The target is the energy transducer TonB from Runella zeae.

Target sequence: MNSSFSKLFFLGLFVAYFGTIMRCLSQTEMVFLRVETPPQFVGGQDSLTVYLKNNLRYPTQAYQAKITGKVMVRFVVGSNGEISKSEIISGIGYGCDEEALRVVTLFPKWVPGRQSGKNVAVQQILPIEFALD

Starting binder sequence: SEEEIEELREELEEFKEEIKKVKNPEIKKEFEKAVEALEKILDEEHIKEAIEEAKDIMVKFLQLSEEGPLDDRDYDLFLLFVALFERIVKLYQ

Co-folded model of the target and the binder:
């Protein structure tokens, strides 16, 4: 191995290793379950209701089968307000679970939760209702 | 598995003991309804209806948390209810 090849090889390993460590550290952000000031959708509950009304689609399968109910979604509002780690706690099937996840992953940034004067990541639970008129 | 079900029944009994300490009687009654719904799921009695009952109770607690009547202990118990619910429901998926 000549000197130039060895330097490029070790630099590549160093960059990959350091990048992996940095990603692991960023993925270990503490997620609070309870905080002094909970995160909020921008504009509050009324704005969240309007957002869901305007963006939630009724899956054709569910509509045809007259499936109604609540999909319970858990997600994290990060300290920067970004939404991550969305998952279904309990769904109703017929495409509704996937639709609920889609709407949550498309959320604009939320107002982050606060604890001891700092923005912190906070878990949220959101019921998404599918109802027929 | 049978071992997971028995473990969850034991945790549910511990949850029932913690509910006895709830001071607000209306909140205590909602927790008692939550226990009953979870027991129905574990006992495989009207599972689909019991799951929806538990979700409705979760919605009620989310509303109460916004309004402010939940003290810190009540909120911790609500989080425990959600955790138990999720583990129980996963047994039937």
């Amino acid at each position: 191995m000549n000197s130039s090849f060895s330097k490029l090889f070790f630099l590549g390993l160093f960059v990959a290793y350091f990048g992996t460590i940095m990603r692991c550290l960023s993925q270990t952000e503490m997620v609070f379950l309870r905080v002094e000031t909970p995160p909020q959708f921008v504009g509050g509950q009324d704005s969240l209701t309007v957002y869901l009304k305007n963006n939630l689609r009724y899956p054709t399968q569910a509509y045809q089968a007259k499936i109604t109910g609540k999909v319970m979604v858990r997600f994290v509002v990060g300290s920067n307000g970004e939404i991550s780690k969305s998952e279904i706690i309990s769904g109703i099937g017929y495409g509704c679970d996937e639709e609920a996840l889609r709407v949550v992953t498309l959320f604009p940034k939320w107002v982050p939760g606060r604890q001891s004067g700092k923005n912190v990541a906070v878990q949220q639970i959101l019921p998404i209702e599918f109802a027929l008129d | 598995s049978e071992e997971e079900i028995e473990e969850l029944r034991e945790e549910l009994e511990e949850f029932k003991e913690e509910i006895k300490k709830v001071k607000n009687p209306e909140i205590k009654k909602e927790f008692e309804k939550a226990v009953e719904a979870l027991e129905k799921i574990l006992d495989e009695e009207h599972i689909k209806e019991a799951i929806e009952e538990a979700k409705d109770i979760m919605v009620k607690f989310l509303q109460l948390s916004e309004e402010g009547p939940l003290d810190d202990r009540d909120y911790d118990l609500f989080l425990l209810f959600v955790a138990l619910f999720e583990r129980i429901v996963k047994l039937y998926q």

Every structure and binding effect described here is a computational prediction, with no measurement behind it.

## Step 1: Lys55Tyr + Val59Tyr

For Lys55Tyr + Val59Tyr, the model predicts severely impaired binding. In the starting binder, Lys55 on helix 3 hydrogen-bonds to the backbone of target Lys70 and Gly91, while Val59 rests against target Lys70 and Pro127. With both tyrosines present, no reliable bound structure emerges. The bulky rings may crowd this surface, but we cannot assign the loss to either one. The starting design remains the parent, the best design so far, on which the next change is made.

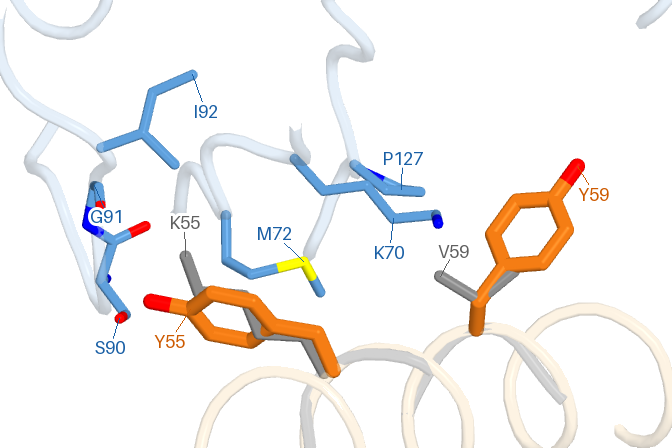
Lys55Tyr + Val59Tyr laid onto the parent's pose near target Lys70, Gly91 and Pro127, with old side chains gray, new ones orange and target residues blue. Each close-up shows one of several predicted models, with close polar atoms joined by dashes; the discussion ignores those that don't recur across predictions.

## Step 2: Glu66Arg + Asp76Tyr

The expected effect of Glu66Arg + Asp76Tyr on affinity is beneficial. On helix 3, Glu66 only grazes target Gln45, whereas the longer arginine lies against it. On helix 4, Tyr76 gives up the aspartate's salt bridge to target Arg34 and finds no stable partner, although the backbone of binder Asp71 now hydrogen-bonds to that arginine. The new contacts may outweigh the lost bridge, but neither change can be credited separately. Both are carried forward in the new parent.

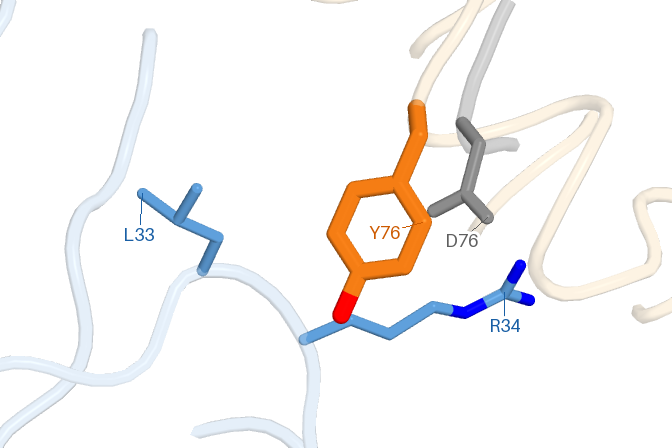
Asp76Tyr beside target Leu33 and Arg34.

## Step 3: Leu62Val

Predicted affinity after Leu62Val stands far below that of the parent. From helix 3, leucine reaches both Ile125 and Pro127 of the target, while the shorter valine reaches only Ile125. The binder shifts, bringing its Val59 against target Met72 and letting its Tyr75 hydrogen-bond to the backbone of target Leu33, yet these gains do not compensate. This hydrophobic patch appears to need leucine's reach, and Leu62 stays.

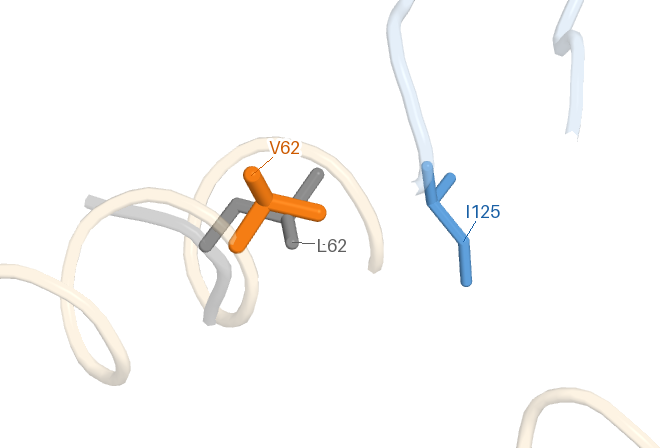
Leu62Val at target Ile125, with the old binder laid onto the new pose.

## Step 4: Val59Leu

The model returns greatly weakened binding for Val59Leu. Leucine preserves the contact with target Pro127 but loses valine's contact with target Lys70, and binder Arg66 comes away from target Gln45. Both side chains are hydrophobic, so the likely issue is shape: the larger one may seat helix 3 less well. The parent keeps Val59.

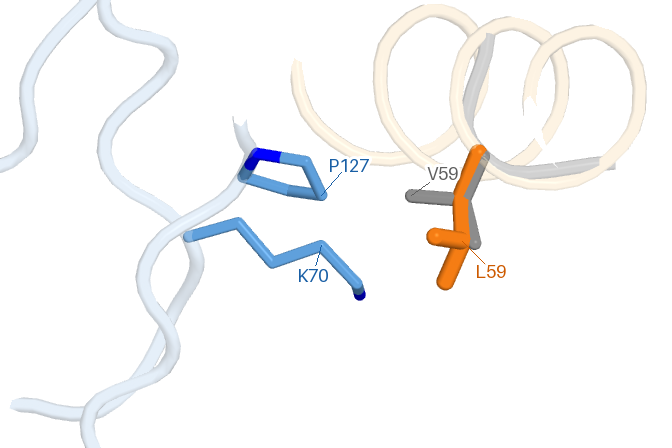
Val59Leu near target Lys70 and Pro127, with the old binder laid onto the new pose.

## Step 5: Ser65Asp

Ser65Asp has a favorable predicted effect on affinity. Serine at this helix 3 position has no lasting contact with the target, whereas aspartate forms a salt bridge with target Arg34. The binder repositions, so that its Tyr76 lies against Arg34 and its Asp71 loses the backbone hydrogen bond there. Placing a negative charge within reach of the arginine plausibly explains the gain. Asp65 joins Arg66 and Tyr76 in the parent.

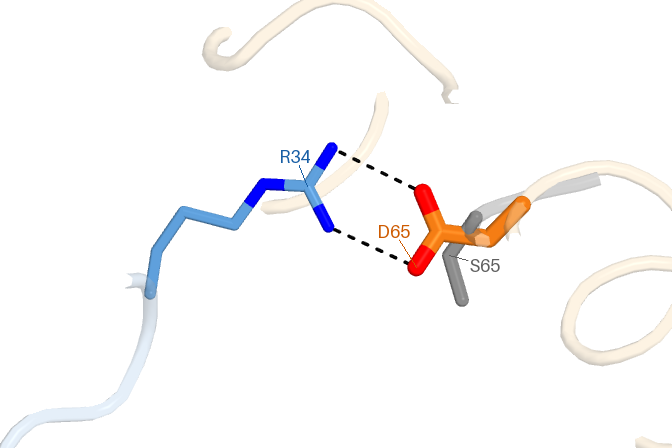
Ser65Asp beside target Arg34.

## Step 6: Tyr92Arg

After Tyr92Arg, computed affinity stands about level with the parent's. Position 92 is near the end of helix 4, where neither side chain engages the target consistently, which probably explains the tolerance. Binder Tyr76 loses its contact with target Arg34 at no evident cost, so that contact seems dispensable. With nothing gained, the parent is unchanged.

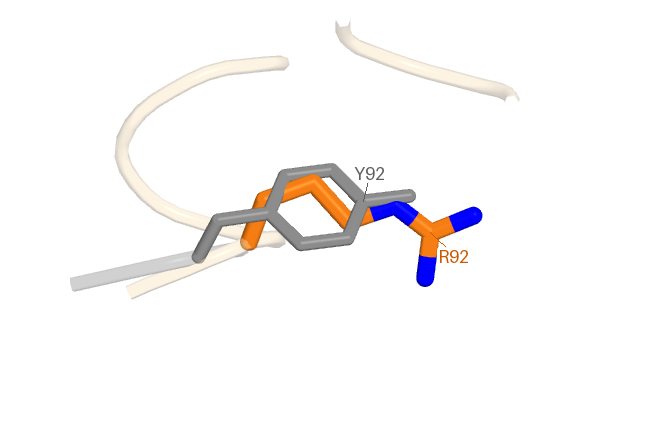
Tyr92Arg, with the old binder laid onto the new pose and no target residue close enough to be drawn.

## Step 7: Glu86Pro

For Glu86Pro, the model gives sharply impaired binding. Glu86 on helix 4 forms a salt bridge with target Arg74 and touches target Ile89, and proline retains only the Ile89 contact. Binder Phe85 also leaves Ile89, while binder Arg66 and Tyr76 lose their partners. Proline both removes the charge and lacks the backbone NH that a helix uses for hydrogen bonding, so either defect could be responsible. Glu86 is retained.

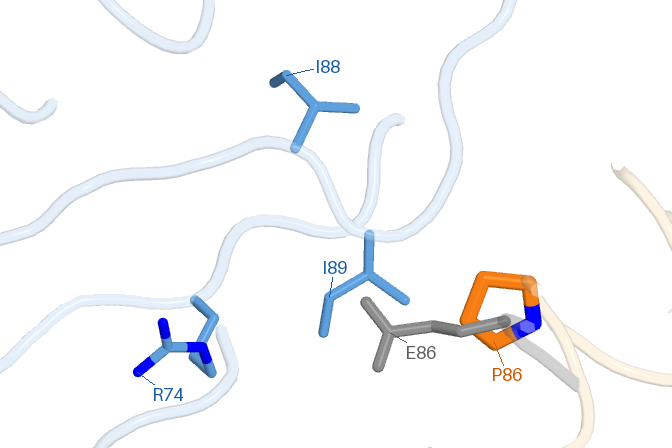
Glu86Pro near target Arg74, Ile88 and Ile89.

## Step 8: Val59Asp + Glu67Gln

Essentially no effect on affinity is expected from Val59Asp + Glu67Gln. Asp59 still touches target Pro127, and it replaces valine's packing against target Lys70 with a salt bridge. Position 67, also on helix 3, makes no persistent target contact with either side chain. The charge pair may repay the cost of bringing a carboxylate into the interface, which suggests that position 59 need not be hydrophobic. Neither change is adopted.

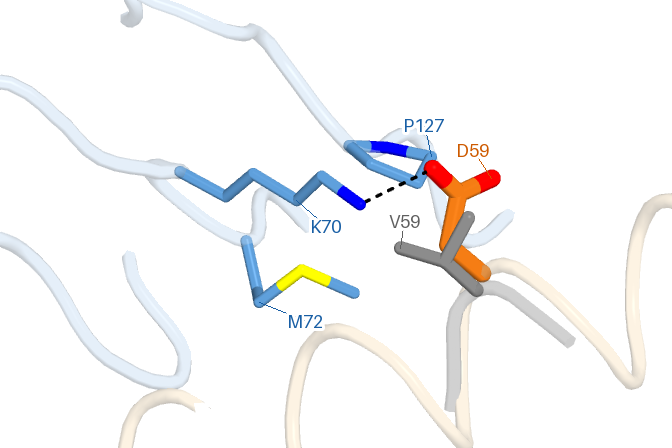
Val59Asp near target Lys70, Met72 and Pro127.

## Step 9: Lys55Met + Tyr75Glu

Modelled affinity after Lys55Met + Tyr75Glu falls far below the parent's. Methionine resembles lysine in shape but lacks the amino group that bonds to the backbone of target Lys70 and Gly91. On helix 4, glutamate removes the ring that Tyr75 lays against target Arg34. The model finds no trustworthy placement for this variant, so we have no new contacts to inspect, and either change could be at fault. The parent stays as it is.

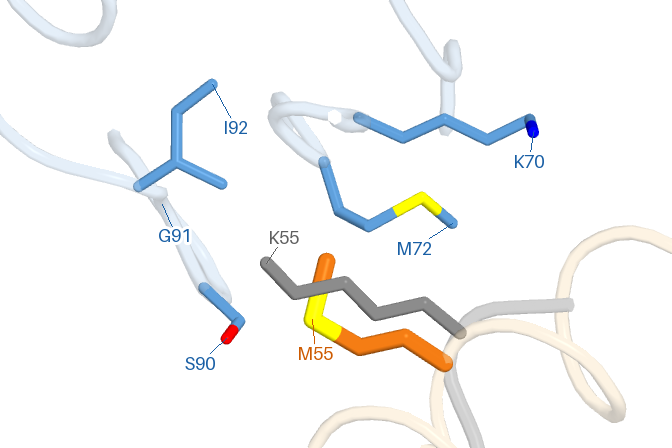
Lys55Met near target Lys70, Met72, Ser90 and Gly91.

## Step 10: Lys55His

The prediction for Lys55His is heavily impaired binding. Histidine keeps the hydrogen bond to the backbone of target Lys70 and adds one to target Ser90, but it touches target Gly91 without bonding to it. Binder Arg66 and Tyr76 lose their contacts, although binder Asp71 regains its backbone bond to target Arg34. In this parent, a shorter and largely uncharged side chain seems a poor substitute for lysine. Lys55 stays.

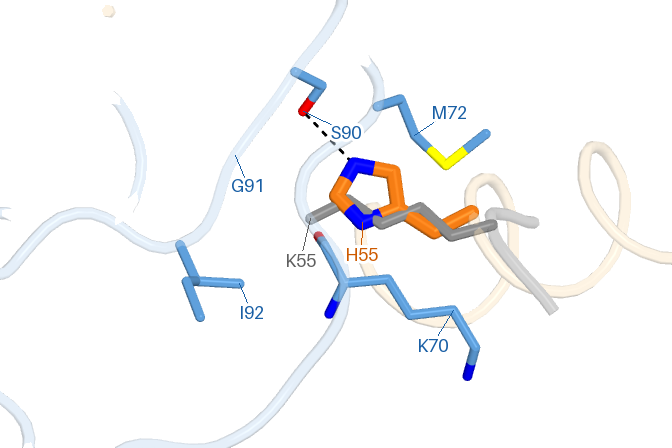
Lys55His near target Lys70, Ser90 and Gly91.

## Step 11: Leu79Glu

The computed effect of Leu79Glu on affinity is strongly detrimental. Leu79 on helix 4 sits against target Leu33. Glutamate still touches it, but offers a charge to a nonpolar partner. The disturbance appears to spread: binder Leu62 leaves target Pro127, Asp65 loses its bridge to target Arg34, and Arg66 leaves target Gln45. Binder Glu86 also comes near the like charge of target Glu87. The change is discarded.

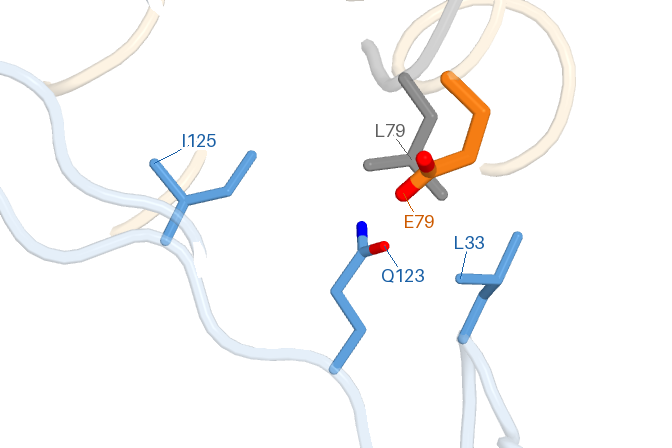
Leu79Glu near target Leu33, Gln123 and Ile125.

## Step 12: Leu79Phe

With Leu79Phe, expected affinity lies far beneath that of the parent. Phenylalanine remains against target Leu33, but binder Asp65 and Tyr76 both lose target Arg34, and binder Val82 loses target Ile89. The bigger ring may prevent the surrounding residues from settling. Taken with step 11, this suggests that position 79 needs the size and shape of leucine as well as its hydrophobicity. Leu79 remains.

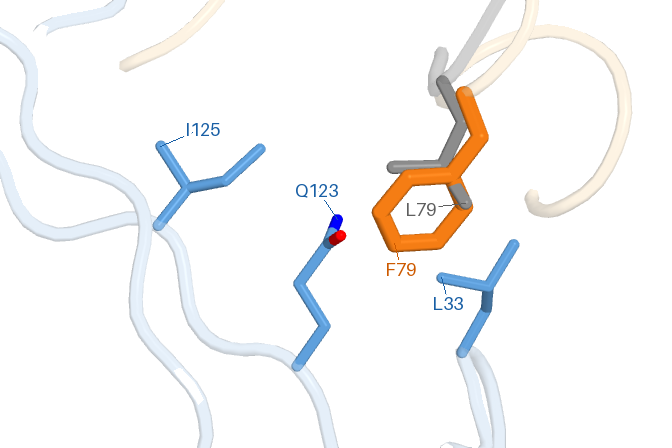
Leu79Phe near target Leu33, Gln123 and Ile125.

## Step 13: Phe78Tyr

The model reports impaired binding for Phe78Tyr. Phe78 on helix 4 presses against target Ile125, which tyrosine scarcely reaches. The binder moves, and its Leu62 also loses Ile125, while its Tyr76 and Val82 lose target Arg34 and Ile89, respectively. A new hydrogen bond from binder Tyr75 to the backbone of target Leu33 does not make up the difference. The added hydroxyl probably suits this nonpolar patch poorly, and the parent keeps Phe78.

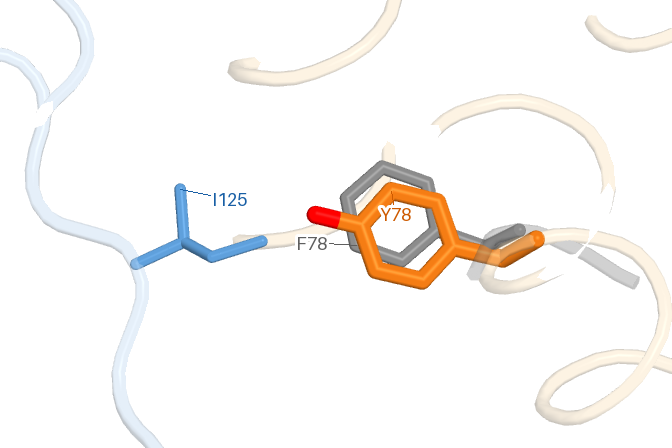
Phe78Tyr beside target Ile125.

## Step 14: Lys55Arg

Lys55Arg is expected to have no appreciable effect on affinity. Arginine, long and positive like lysine, preserves the backbone hydrogen bonds to target Lys70 and Gly91 and adds a bond to target Ser90. As the pose adjusts, binder Met58 gains target Ile89, but binder Asp56 loses its salt bridge to target Lys70, Arg66 leaves target Gln45, and Val82 leaves target Ile125. Gains and losses apparently balance, so the parent retains lysine.

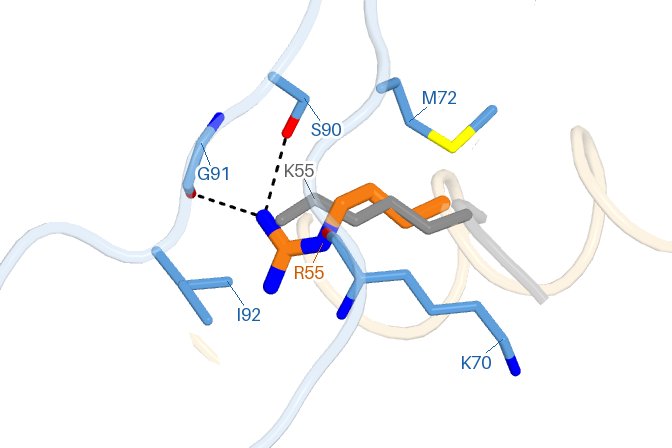
Lys55Arg near target Lys70, Ser90 and Gly91.

## Step 15: Lys55His + Asp71Thr

Predicted affinity after Lys55His + Asp71Thr stands far below the parent's. His55 again bonds to target Lys70 and Ser90 but not to Gly91. In the loop between helices 3 and 4, Asp71 only brushes target Arg34, whereas Thr71 makes a backbone hydrogen bond to it. The pose shifts, and binder Tyr76 loses Arg34. Histidine alone gives a large predicted loss in step 10, and threonine evidently does not repair it. Both changes are dropped.

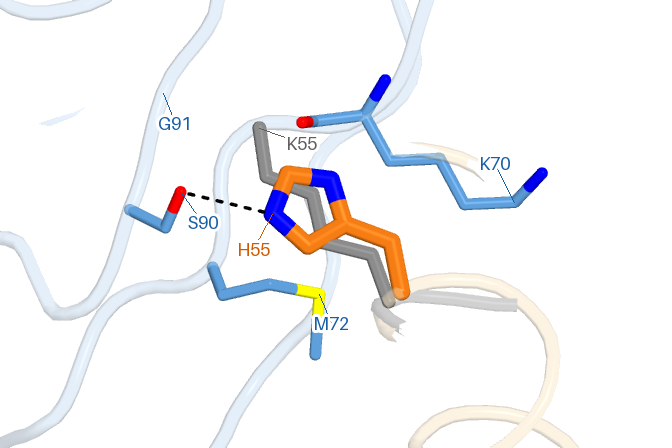
Lys55His near target Lys70, Ser90 and Gly91, with the old binder laid onto the new pose.

## Step 16: Lys55His + Val59Asp

For Lys55His + Val59Asp, the model predicts binding essentially unaltered from the parent's. His55 still lacks the hydrogen bond to target Gly91, and binder Tyr76 again loses target Arg34 as the pose shifts. Asp59, however, keeps valine's contacts with target Lys70 and Pro127 and adds a salt bridge to Lys70.

This variant differs from that of step 10 only at position 59, so Asp59 accounts for the predicted recovery, perhaps by giving helix 3 another hold on Lys70. The cost of a change can therefore depend on its neighbors. The pair only matches the parent and is not adopted.

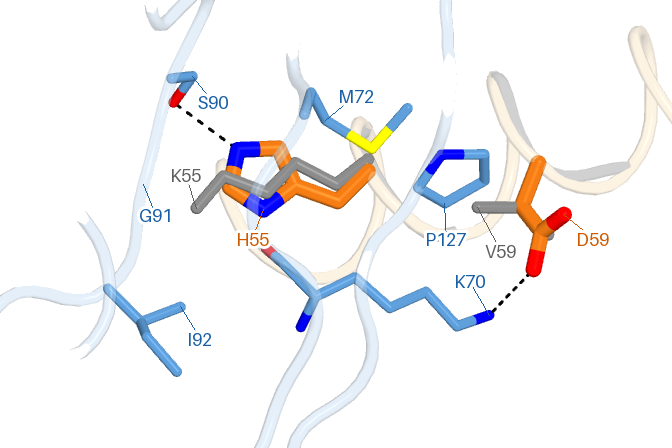
Lys55His + Val59Asp near target Lys70, Ser90, Gly91 and Pro127, with the old binder laid onto the new pose.

## The resulting design

The best design overall comes from step 5 and carries Ser65Asp + Glu66Arg + Asp76Tyr. It is predicted to bind better than the starting binder, with a confidently modelled interface.

Final binder sequence: SEEEIEELREELEEFKEEIKKVKNPEIKKEFEKAVEALEKILDEEHIKEAIEEAKDIMVKFLQLDREGPLDDRDYYLFLLFVALFERIVKLYQ

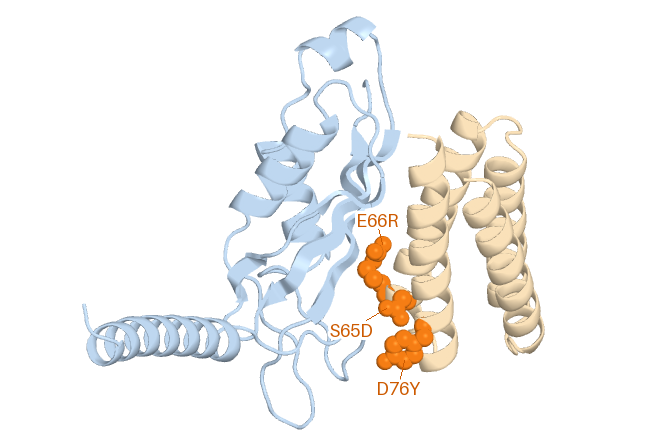
The whole final complex, with the target pale blue, the binder pale orange and the side chains that differ from the start as orange spheres.

## What this target wants

The predictions favor a closely fitted nonpolar center on binder helices 3 and 4: Leu62 against target Ile125 and Pro127, Phe78 against Ile125, and Leu79 against Leu33. Binder Met58, Val82 and Phe85 extend this surface over target Met72, Ile89 and Ser90, though none is varied here.

Around that center, they favor acidic side chains facing the target's basic ones: Asp65 and Asp72 at Arg34, Glu86 at Arg74, and Asp56 at Lys70. Of these, Asp65 has the clearest support as a single change. Arg66 and Tyr76 are supported only as a pair.

Position 55 is best served by lysine or arginine, which can hydrogen-bond to the backbone of target Lys70 and Gly91. Histidine is tolerated there only alongside Asp59, among the combinations tried. Position 59 suits a compact side chain, either valine or aspartate.

The predictions argue against shortening Leu62, enlarging Val59, adding a hydroxyl to Phe78, putting charge or an aromatic ring at position 79, and placing proline at position 86.